The binder covers a face of β-strands and adjoining loops on a DUF4783 domain-containing protein, where aromatic and aliphatic side chains lie among charged ones. It is a 69-residue minibinder that meets this surface with two helices.

Target sequence: MVRSLFLLIISLSSLYSPNAYQADIIDDLSSYFRSGNAKEVAKNFASTIELIIVDEEDVYSKAQGEQILKDFFTKHPPVKASIFHKINTNPNYRFGVISLTTSKENFRVSVTMKKFNNNFQITELRIEAAKD

Starting binder: SPEEKMKEKYKDLITDLIAYGIKKLKQKLREHAAVEPGSPEAKELEEDIANLIQLIITLINNLIEVLNQ

Co-folded model of the target and the binder:
């Protein structure tokens, strides 16, 4: 039983490679984070979004999420951003991790997207202090 | 070395993402238990749970690959 389950897990993972680069919405989001462009990021928000910023979590409207992200960029002006990891394991989900460098502190931005009517929208955005 | 530091960052990232994924999965299961069975909300949560499990499996495989390097 354990061997059969382990082989199934390995088999499923071989169909997908997290190292594949593709032109997609996660690349655009990384650029918007680099420029501190909360408006452009928020255009991709779902109508309600779960926003986790430095362990403070709540569910917000799209407009509330935009303002919170603007306040974050004001407090933490970006210096650079780059894609750390992308996972496209399912045609209806997108997940990406963006490394965000600011003047005082580095952050890890996790973006979860779900497809609604053929468009990917952000359903969860997690910003946490990078630990190293 | 820069390569060793990058590998350690990947291991930490993948480990943190797995832990967070499991926390999120527990949350989704609690939400699913609180909604009407068979409702549109329940079906959407079932999709979210399936997608999250698939993500966690991919992350575990990524960790295994890094550890075998």
């Amino acid at each position: 039983m354990v061997r059969s389950l382990f082989l199934l897990i390995i088999s499923l993972s071989s169909l997908y490679s997290p190292n594949a680069y593709q032109a997609d919405i996660i690349d655009d989001l990384s650029s918007y984070f680099r420029s501190g462009n909360a408006k452009e990021v928020a255009k991709n928000f779902a109508s309600t979004i779960e926003l986790i910023i430095v362990d403070e979590e709540d569910v917000y409207s799209k407009a509330q999420g935009e303002q919170i992200l603007k306040d974050f960029f004001t407090k933490h002006p970006p210096v650079k951003a780059s894609i750390f990891h992308k996972i496209n394991t399912n045609p209806n989900y997108r997940f990406g991790v963006i490394s965000l460098t600011t003047s005082k502190e580095n952050f890890r931005v996790s973006v979860t997207m779900k497809k609604f009517n053929n468009n990917f929208q952000i359903t969860e955005l997690r910003i946490e202090a990078a630990k190293d | 070395s820069p390569e060793e530091k990058m590998k350690e960052k990947y291991k930490d990232l993948i480990t943190d993402l797995i832990a967070y994924g499991i926390k999120k999965l527990k949350q989704k299961l609690r939400e699913h238990a609180a909604v009407e069975p068979g409702s549109p909300e329940a079906k959407e949560l079932e999709e979210d749970i399936a997608n999250l499990i698939q993500l966690i499996i991919t992350l575990i495989n990524n960790l295994i690959e890094v550890l075998n390097q």

All structures and binding outcomes here are computed; none is measured. Each mutant is made from the parent sequence, the best design so far. Target residues are labeled as such, and all others are the binder's.

## K9T, L13E, L17H, I57L

With K9T, L13E, L17H and I57L together, predicted affinity falls sharply. In the parent's first helix, L13 rests against target F84 and R108, and L17 against target F95 and V97. The mutant cannot be placed reliably on the target. Polar groups probably suit this greasy patch poorly, though neither leucine mutation is isolated.

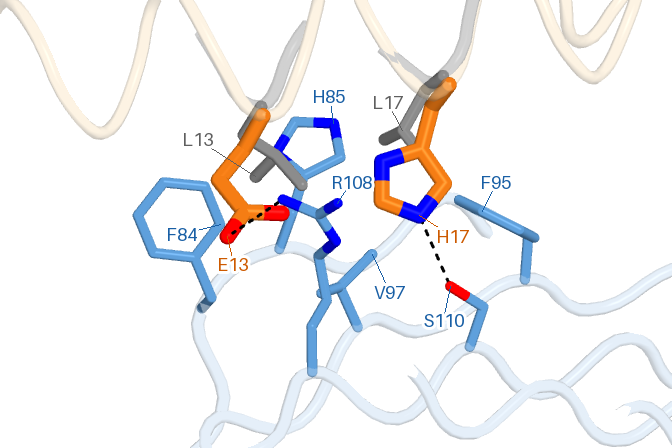
L17H and L13E, with old side chains in gray, new ones in orange, and target residues including F84, F95, V97 and R108 in blue. Each close-up shows one of several predicted models, with close polar atoms joined by dashes; a bond that most other predictions lack is treated as absent in the text.

## I14F

I14F is strongly favored by the calculation. The isoleucine, in helix 1, has no lasting contact, whereas phenylalanine reaches target H85, plausibly because its longer, flat side chain can lie against the imidazole ring. F14 joins the parent sequence.

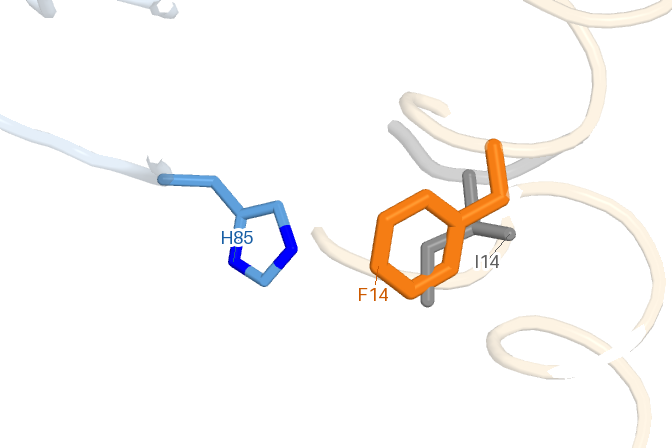
I14F beside target H85.

## F14V

For F14V, predicted affinity decreases steeply. Valine, short and branched like the original isoleucine, does not reach target H85. Y10 gains a hydrogen bond to that histidine, apparently too little to compensate, and L55 loses target Y93. F14 stays.

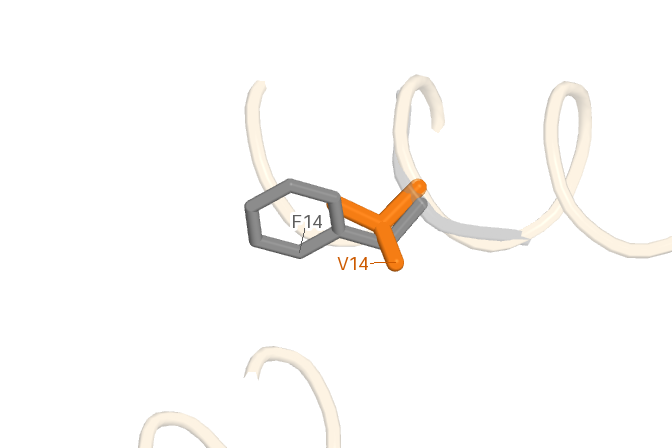
F14V, with the parent binder overlaid on the mutant's pose.

## Y10K, H32L, L55F, L59V

The combination Y10K, H32L, L55F and L59V is disfavored by the calculation. The binder sits differently: positions 10, 55 and 59 leave the interface, while L32 meets target H85 and I87. Such a rearrangement says little about any one mutation, and none is kept.

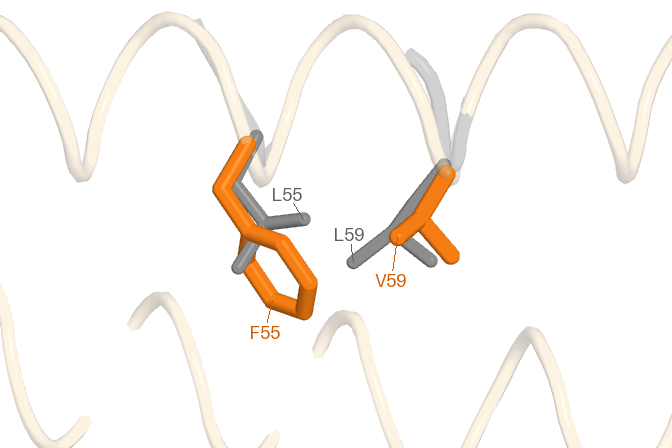
L55F and L59V, with the parent binder superimposed on the mutant's pose.

## N51W

N51W brings a large rise in predicted affinity. The asparagine, in helix 2, hydrogen-bonds to target N90 and touches target Y93. Tryptophan gives up that bond but spreads across target N90, Y93, F95 and T112, while E47 and D48 gain hydrogen bonds to target Y93. The broad indole seems to fill this site better, and W51 is carried forward.

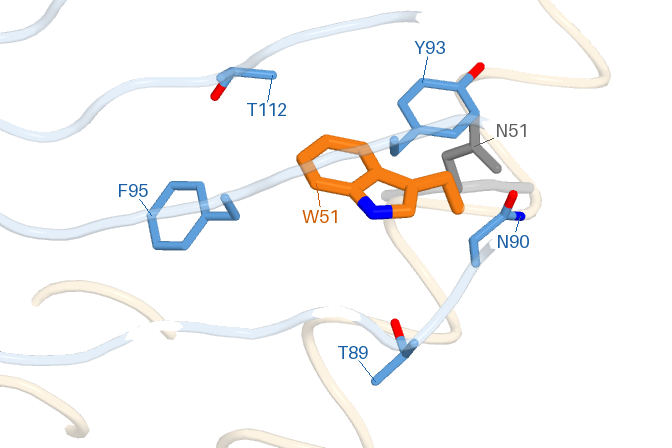
N51W among target N90, Y93, F95 and T112.

## F14S

Predicted affinity falls with F14S. Serine only grazes target H85, and N62 loses its hydrogen bond to the same residue. This again suggests that position 14 benefits from a large ring, and the parent keeps it.

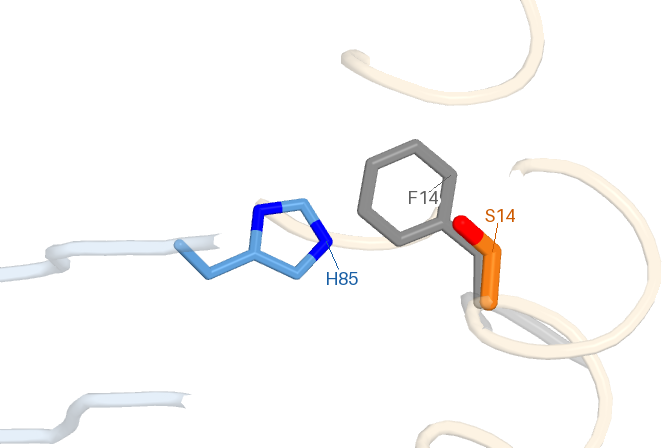
F14S next to target H85.

## D48W

The calculation disfavors D48W. The aspartate, in helix 2, forms a salt bridge with target K114 and hydrogen bonds with target Y93. Tryptophan loses these and merely brushes the tyrosine, so bulk appears a poor substitute for polar pairing here. D48 remains.

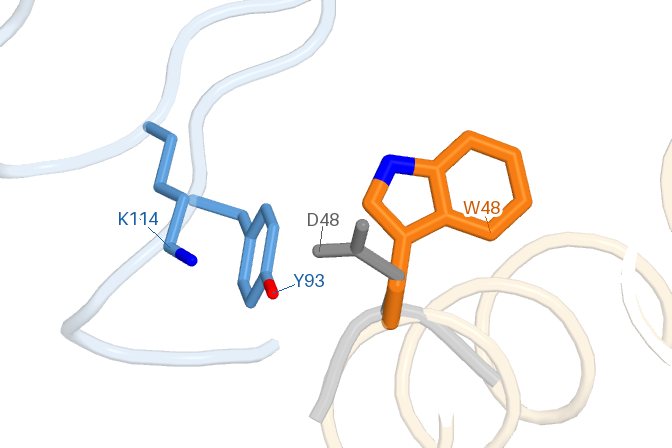
D48W with target Y93 and K114.

## Y10F, K24A, E44G, E47M

Y10F, K24A, E44G and E47M jointly cause a large decrease in predicted affinity. F10 and M47 preserve the earlier contacts, but the salt bridges from K24 to target E50 and E124, and from E44 to target K114, disappear. Those losses are a likely cause, and glycine may also loosen helix 2. The parent stands.

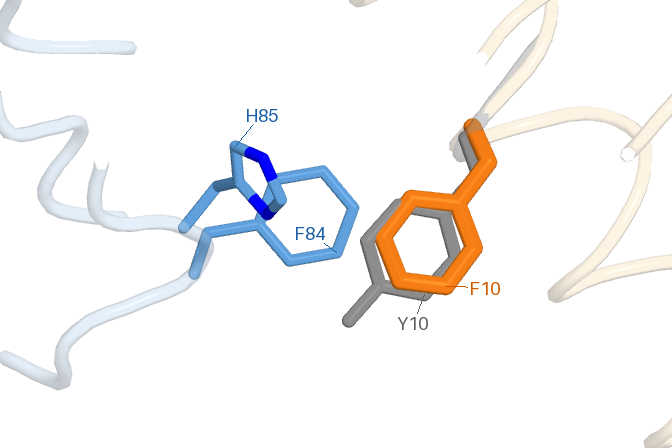
Y10F near target F84 and H85.

## Y10K

Y10K alone leaves predicted affinity about the same. Lysine lies against target F84 as tyrosine does, presumably through its aliphatic stem, and M6 joins it there. A ring seems dispensable at this helix 1 position, although the parent retains Y10.

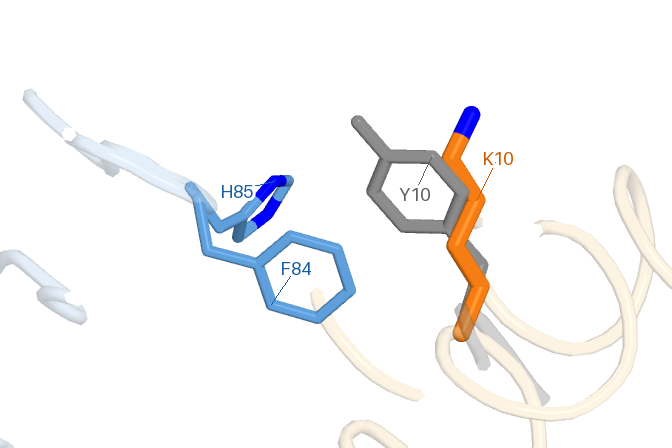
Y10K near target F84 and H85.

## L59V

The calculation is essentially indifferent to L59V. The shorter side chain nearly loses target I87, and neighboring T58 loses it too, while M6 and K9 gain contact with target F84. Either the leucine contributes little or these shifts offset each other. The mutation is not adopted.

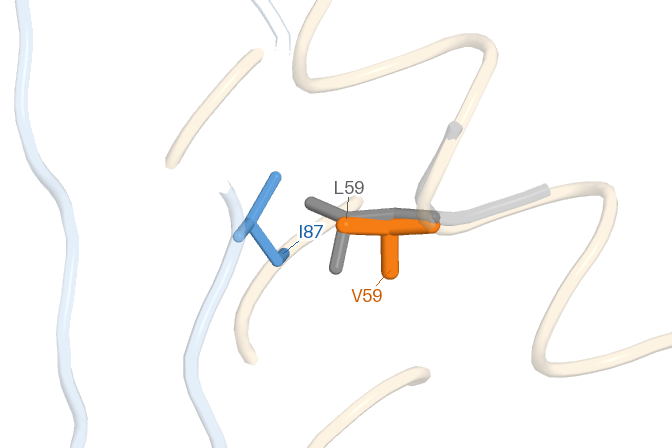
L59V beside target I87.

## K9M, Y20L, E47V, W51M

Predicted affinity falls a long way with K9M, Y20L, E47V and W51M. Of the tryptophan's partners, methionine keeps only target Y93. L20 cannot hydrogen-bond to target E124, and positions 47 and 48 lose their bonds to target Y93. Both helices give up contacts, so the cost may be shared. The parent is unchanged.

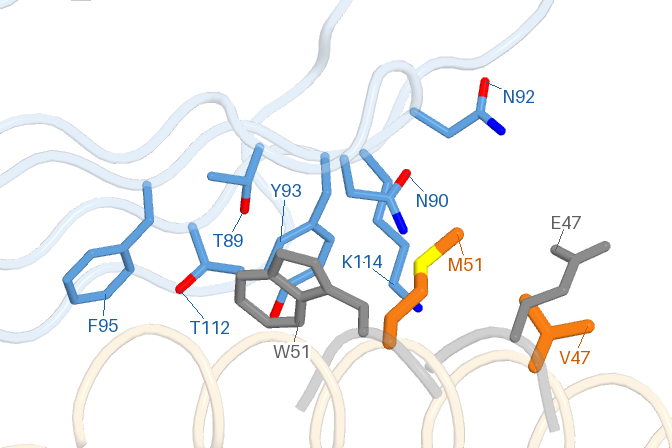
W51M and E47V with target N90, Y93, F95, T112 and K114.

## D12L, D16S, K24T, E47N

The mutant carrying D12L, D16S, K24T and E47N is strongly disfavored by the calculation. N47 keeps the backbone hydrogen bond to target Y93, but helix 1 loses salt bridges from D12 to target R108, D16 to target R108 and R126, and K24 to target E50 and E124. These charge pairs probably matter collectively, and the parent retains them.

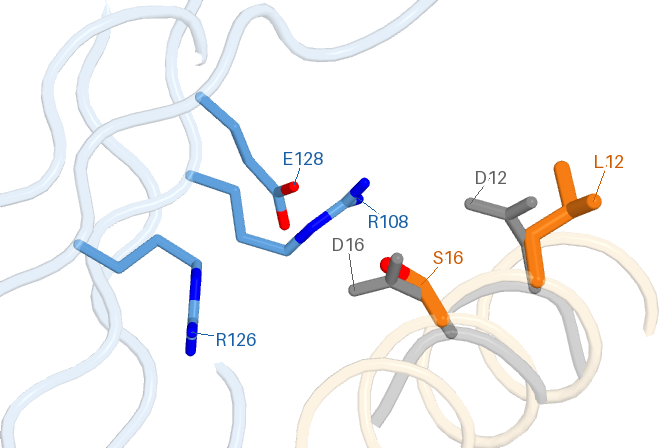
D16S and D12L facing target R108, R126 and E128.

## D12W, F14T, D16W, Y20E

With D12W, F14T, D16W and Y20E, predicted affinity decreases. The tryptophans replace salt bridges with packing against target R108 and E128, and T14 hydrogen-bonds to target H85. E20 makes no stable contact, perhaps repelled by target E124. The new contacts apparently fail to repay those lost, so the parent stands.

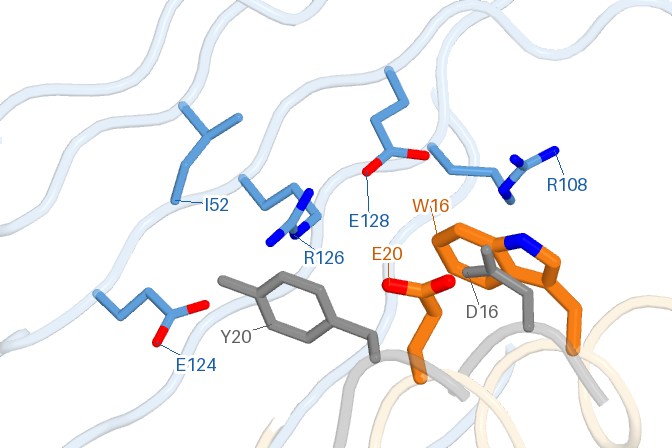
D16W and Y20E with target R108, E124, R126 and E128.

## Y20H, E41R, L55F, L59S

For Y20H, E41R, L55F and L59S together, predicted affinity increases. H20 preserves the tyrosine's hydrogen bond to target E124 and its packing against target E124 and R126. F55 covers target I87 and F95, as leucine does. S59 hardly reaches target I87, and R41 has no steady partner. The contacts do not explain the gain, and no single mutation can be credited. All four enter the parent sequence.

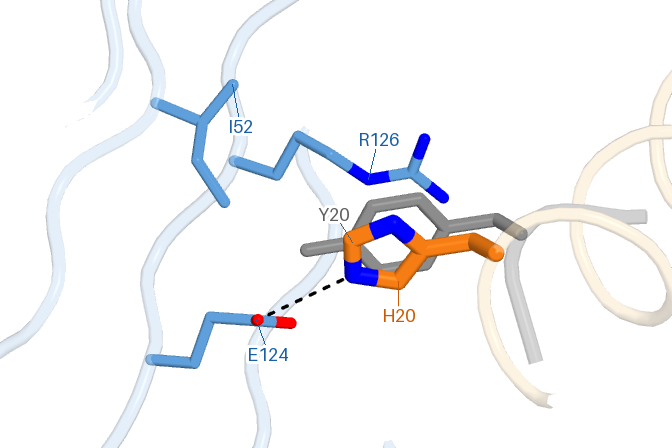
Y20H among target I52, E124 and R126.

## Y10A, L13F, Q27N, E44R

Y10A, L13F, Q27N and E44R are disfavored by the calculation as a set. F13 keeps the leucine's partners, but positions 10 and 6 both lose target F84. R44 puts a positive charge near target K114 in place of a salt bridge. Either change could contribute, and the set is dropped.

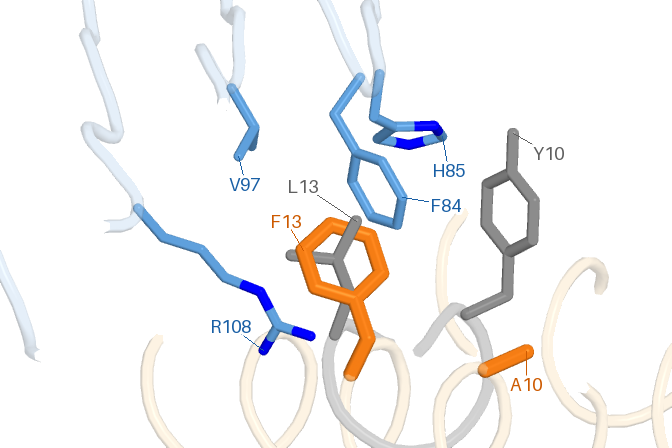
L13F and Y10A with target F84, H85, V97 and R108.

## Y10K, H20R, K26T, P40A

Combining Y10K, H20R, K26T and P40A hardly moves predicted affinity. K10 still touches target F84, and positions 26 and 40 lie outside the interface. R20 hydrogen-bonds to target S110 instead of target E124, which may help offset its closeness to positively charged target R126 and the salt bridges lost elsewhere. The parent is retained.

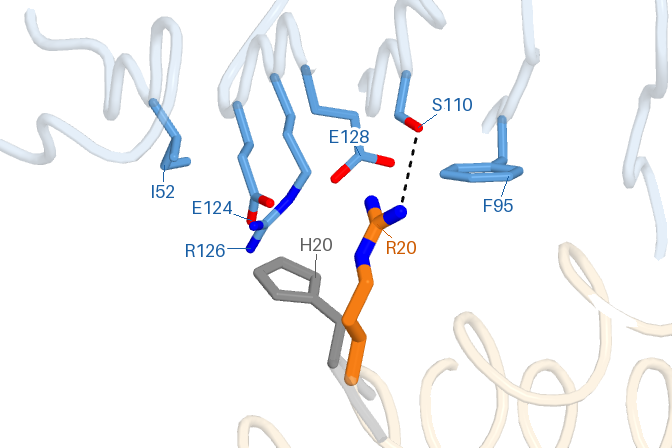
H20R surrounded by target F95, S110, E124 and R126.

## H20Y, E47Q, W51N, I53T

With H20Y, E47Q, W51N and I53T, predicted affinity falls. Y20 keeps the bond to target E124, and position 53 has no regular contact. N51 hydrogen-bonds to target T89 and N90 but covers less surface, while Q47 loses the bonds to target Y93 and K114. The result fits the earlier preference for W51 without isolating it. None is carried forward.

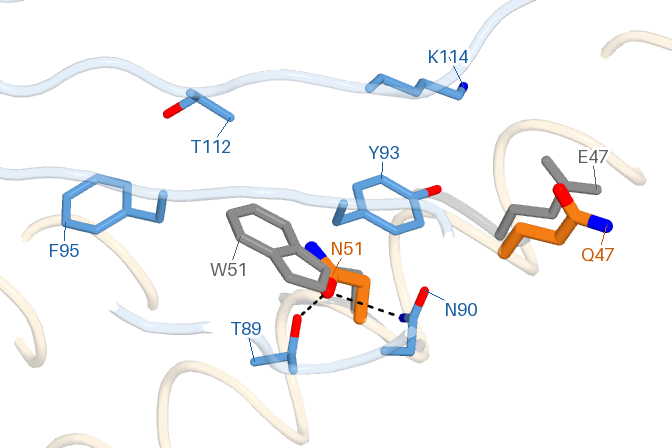
W51N and E47Q with target T89, N90, Y93 and K114.

## Y10M

Y10M makes no appreciable difference to predicted affinity. Methionine only skims target F84, and the links from E44 to target K114 and N62 to target H85 lapse without evident cost. Position 10 again looks tolerant, and Y10 stays.

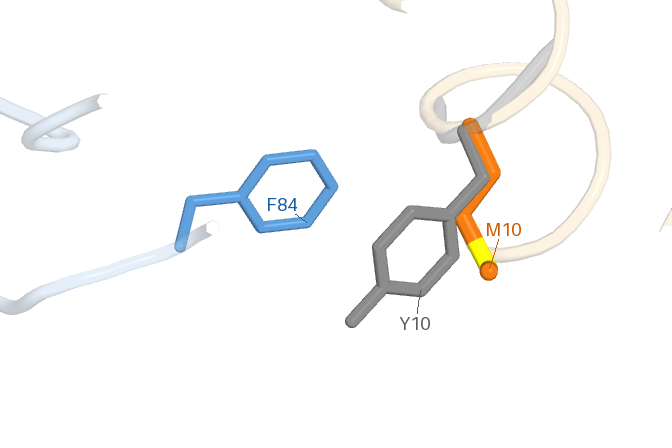
Y10M beside target F84.

## K23R

Predicted affinity holds roughly level with K23R. The lysine, in helix 1, pairs with target E57, whereas arginine sits near the like charge of target R126. The contacts do not explain why this exchange goes unpenalized. The parent keeps K23.

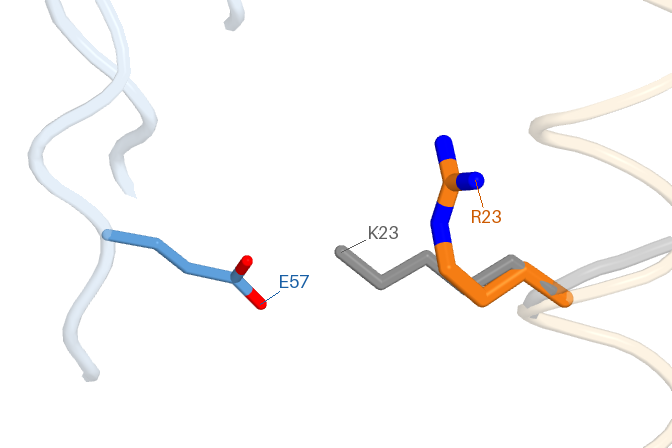
K23R with target E57.

## The resulting design

The best design carries I14F, Y20H, E41R, N51W, L55F and L59S. Its interface is modeled with confidence, and its predicted affinity is far above that of the starting binder.

Final binder: SPEEKMKEKYKDLFTDLIAHGIKKLKQKLREHAAVEPGSPRAKELEEDIAWLIQFIITSINNLIEVLNQ

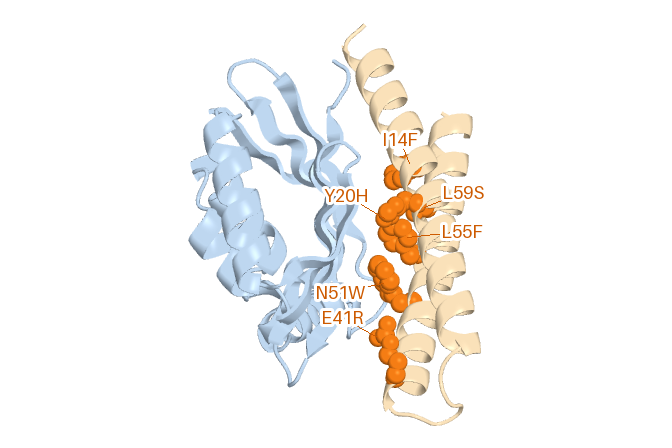
The final complex, with the target in pale blue, the binder in pale orange, and side chains that differ from the start as orange spheres.

## What the predictions favor

The clearest preferences are for large aromatics: phenylalanine at 14 against target H85, and tryptophan at 51 over target N90, Y93 and T112. Combined mutants also point to nonpolar residues at 13 and 17. The best design has phenylalanine at 55 over target I87 and F95, and a ring at 20 that hydrogen-bonds to target E124.

Around this core, the predictions favor complementary charges, mostly on evidence from grouped mutations: acids at 12 and 16 for target R108 and R126, lysine at 24 for target E50 and E124, and acids at 44, 47 and 48 near target K114. Positions 10, 23 and 59 allow some variation. The calculations argue against smaller side chains at 14 or 51, polar ones at 13 and 17, and trading the aspartate at 48 for bulk.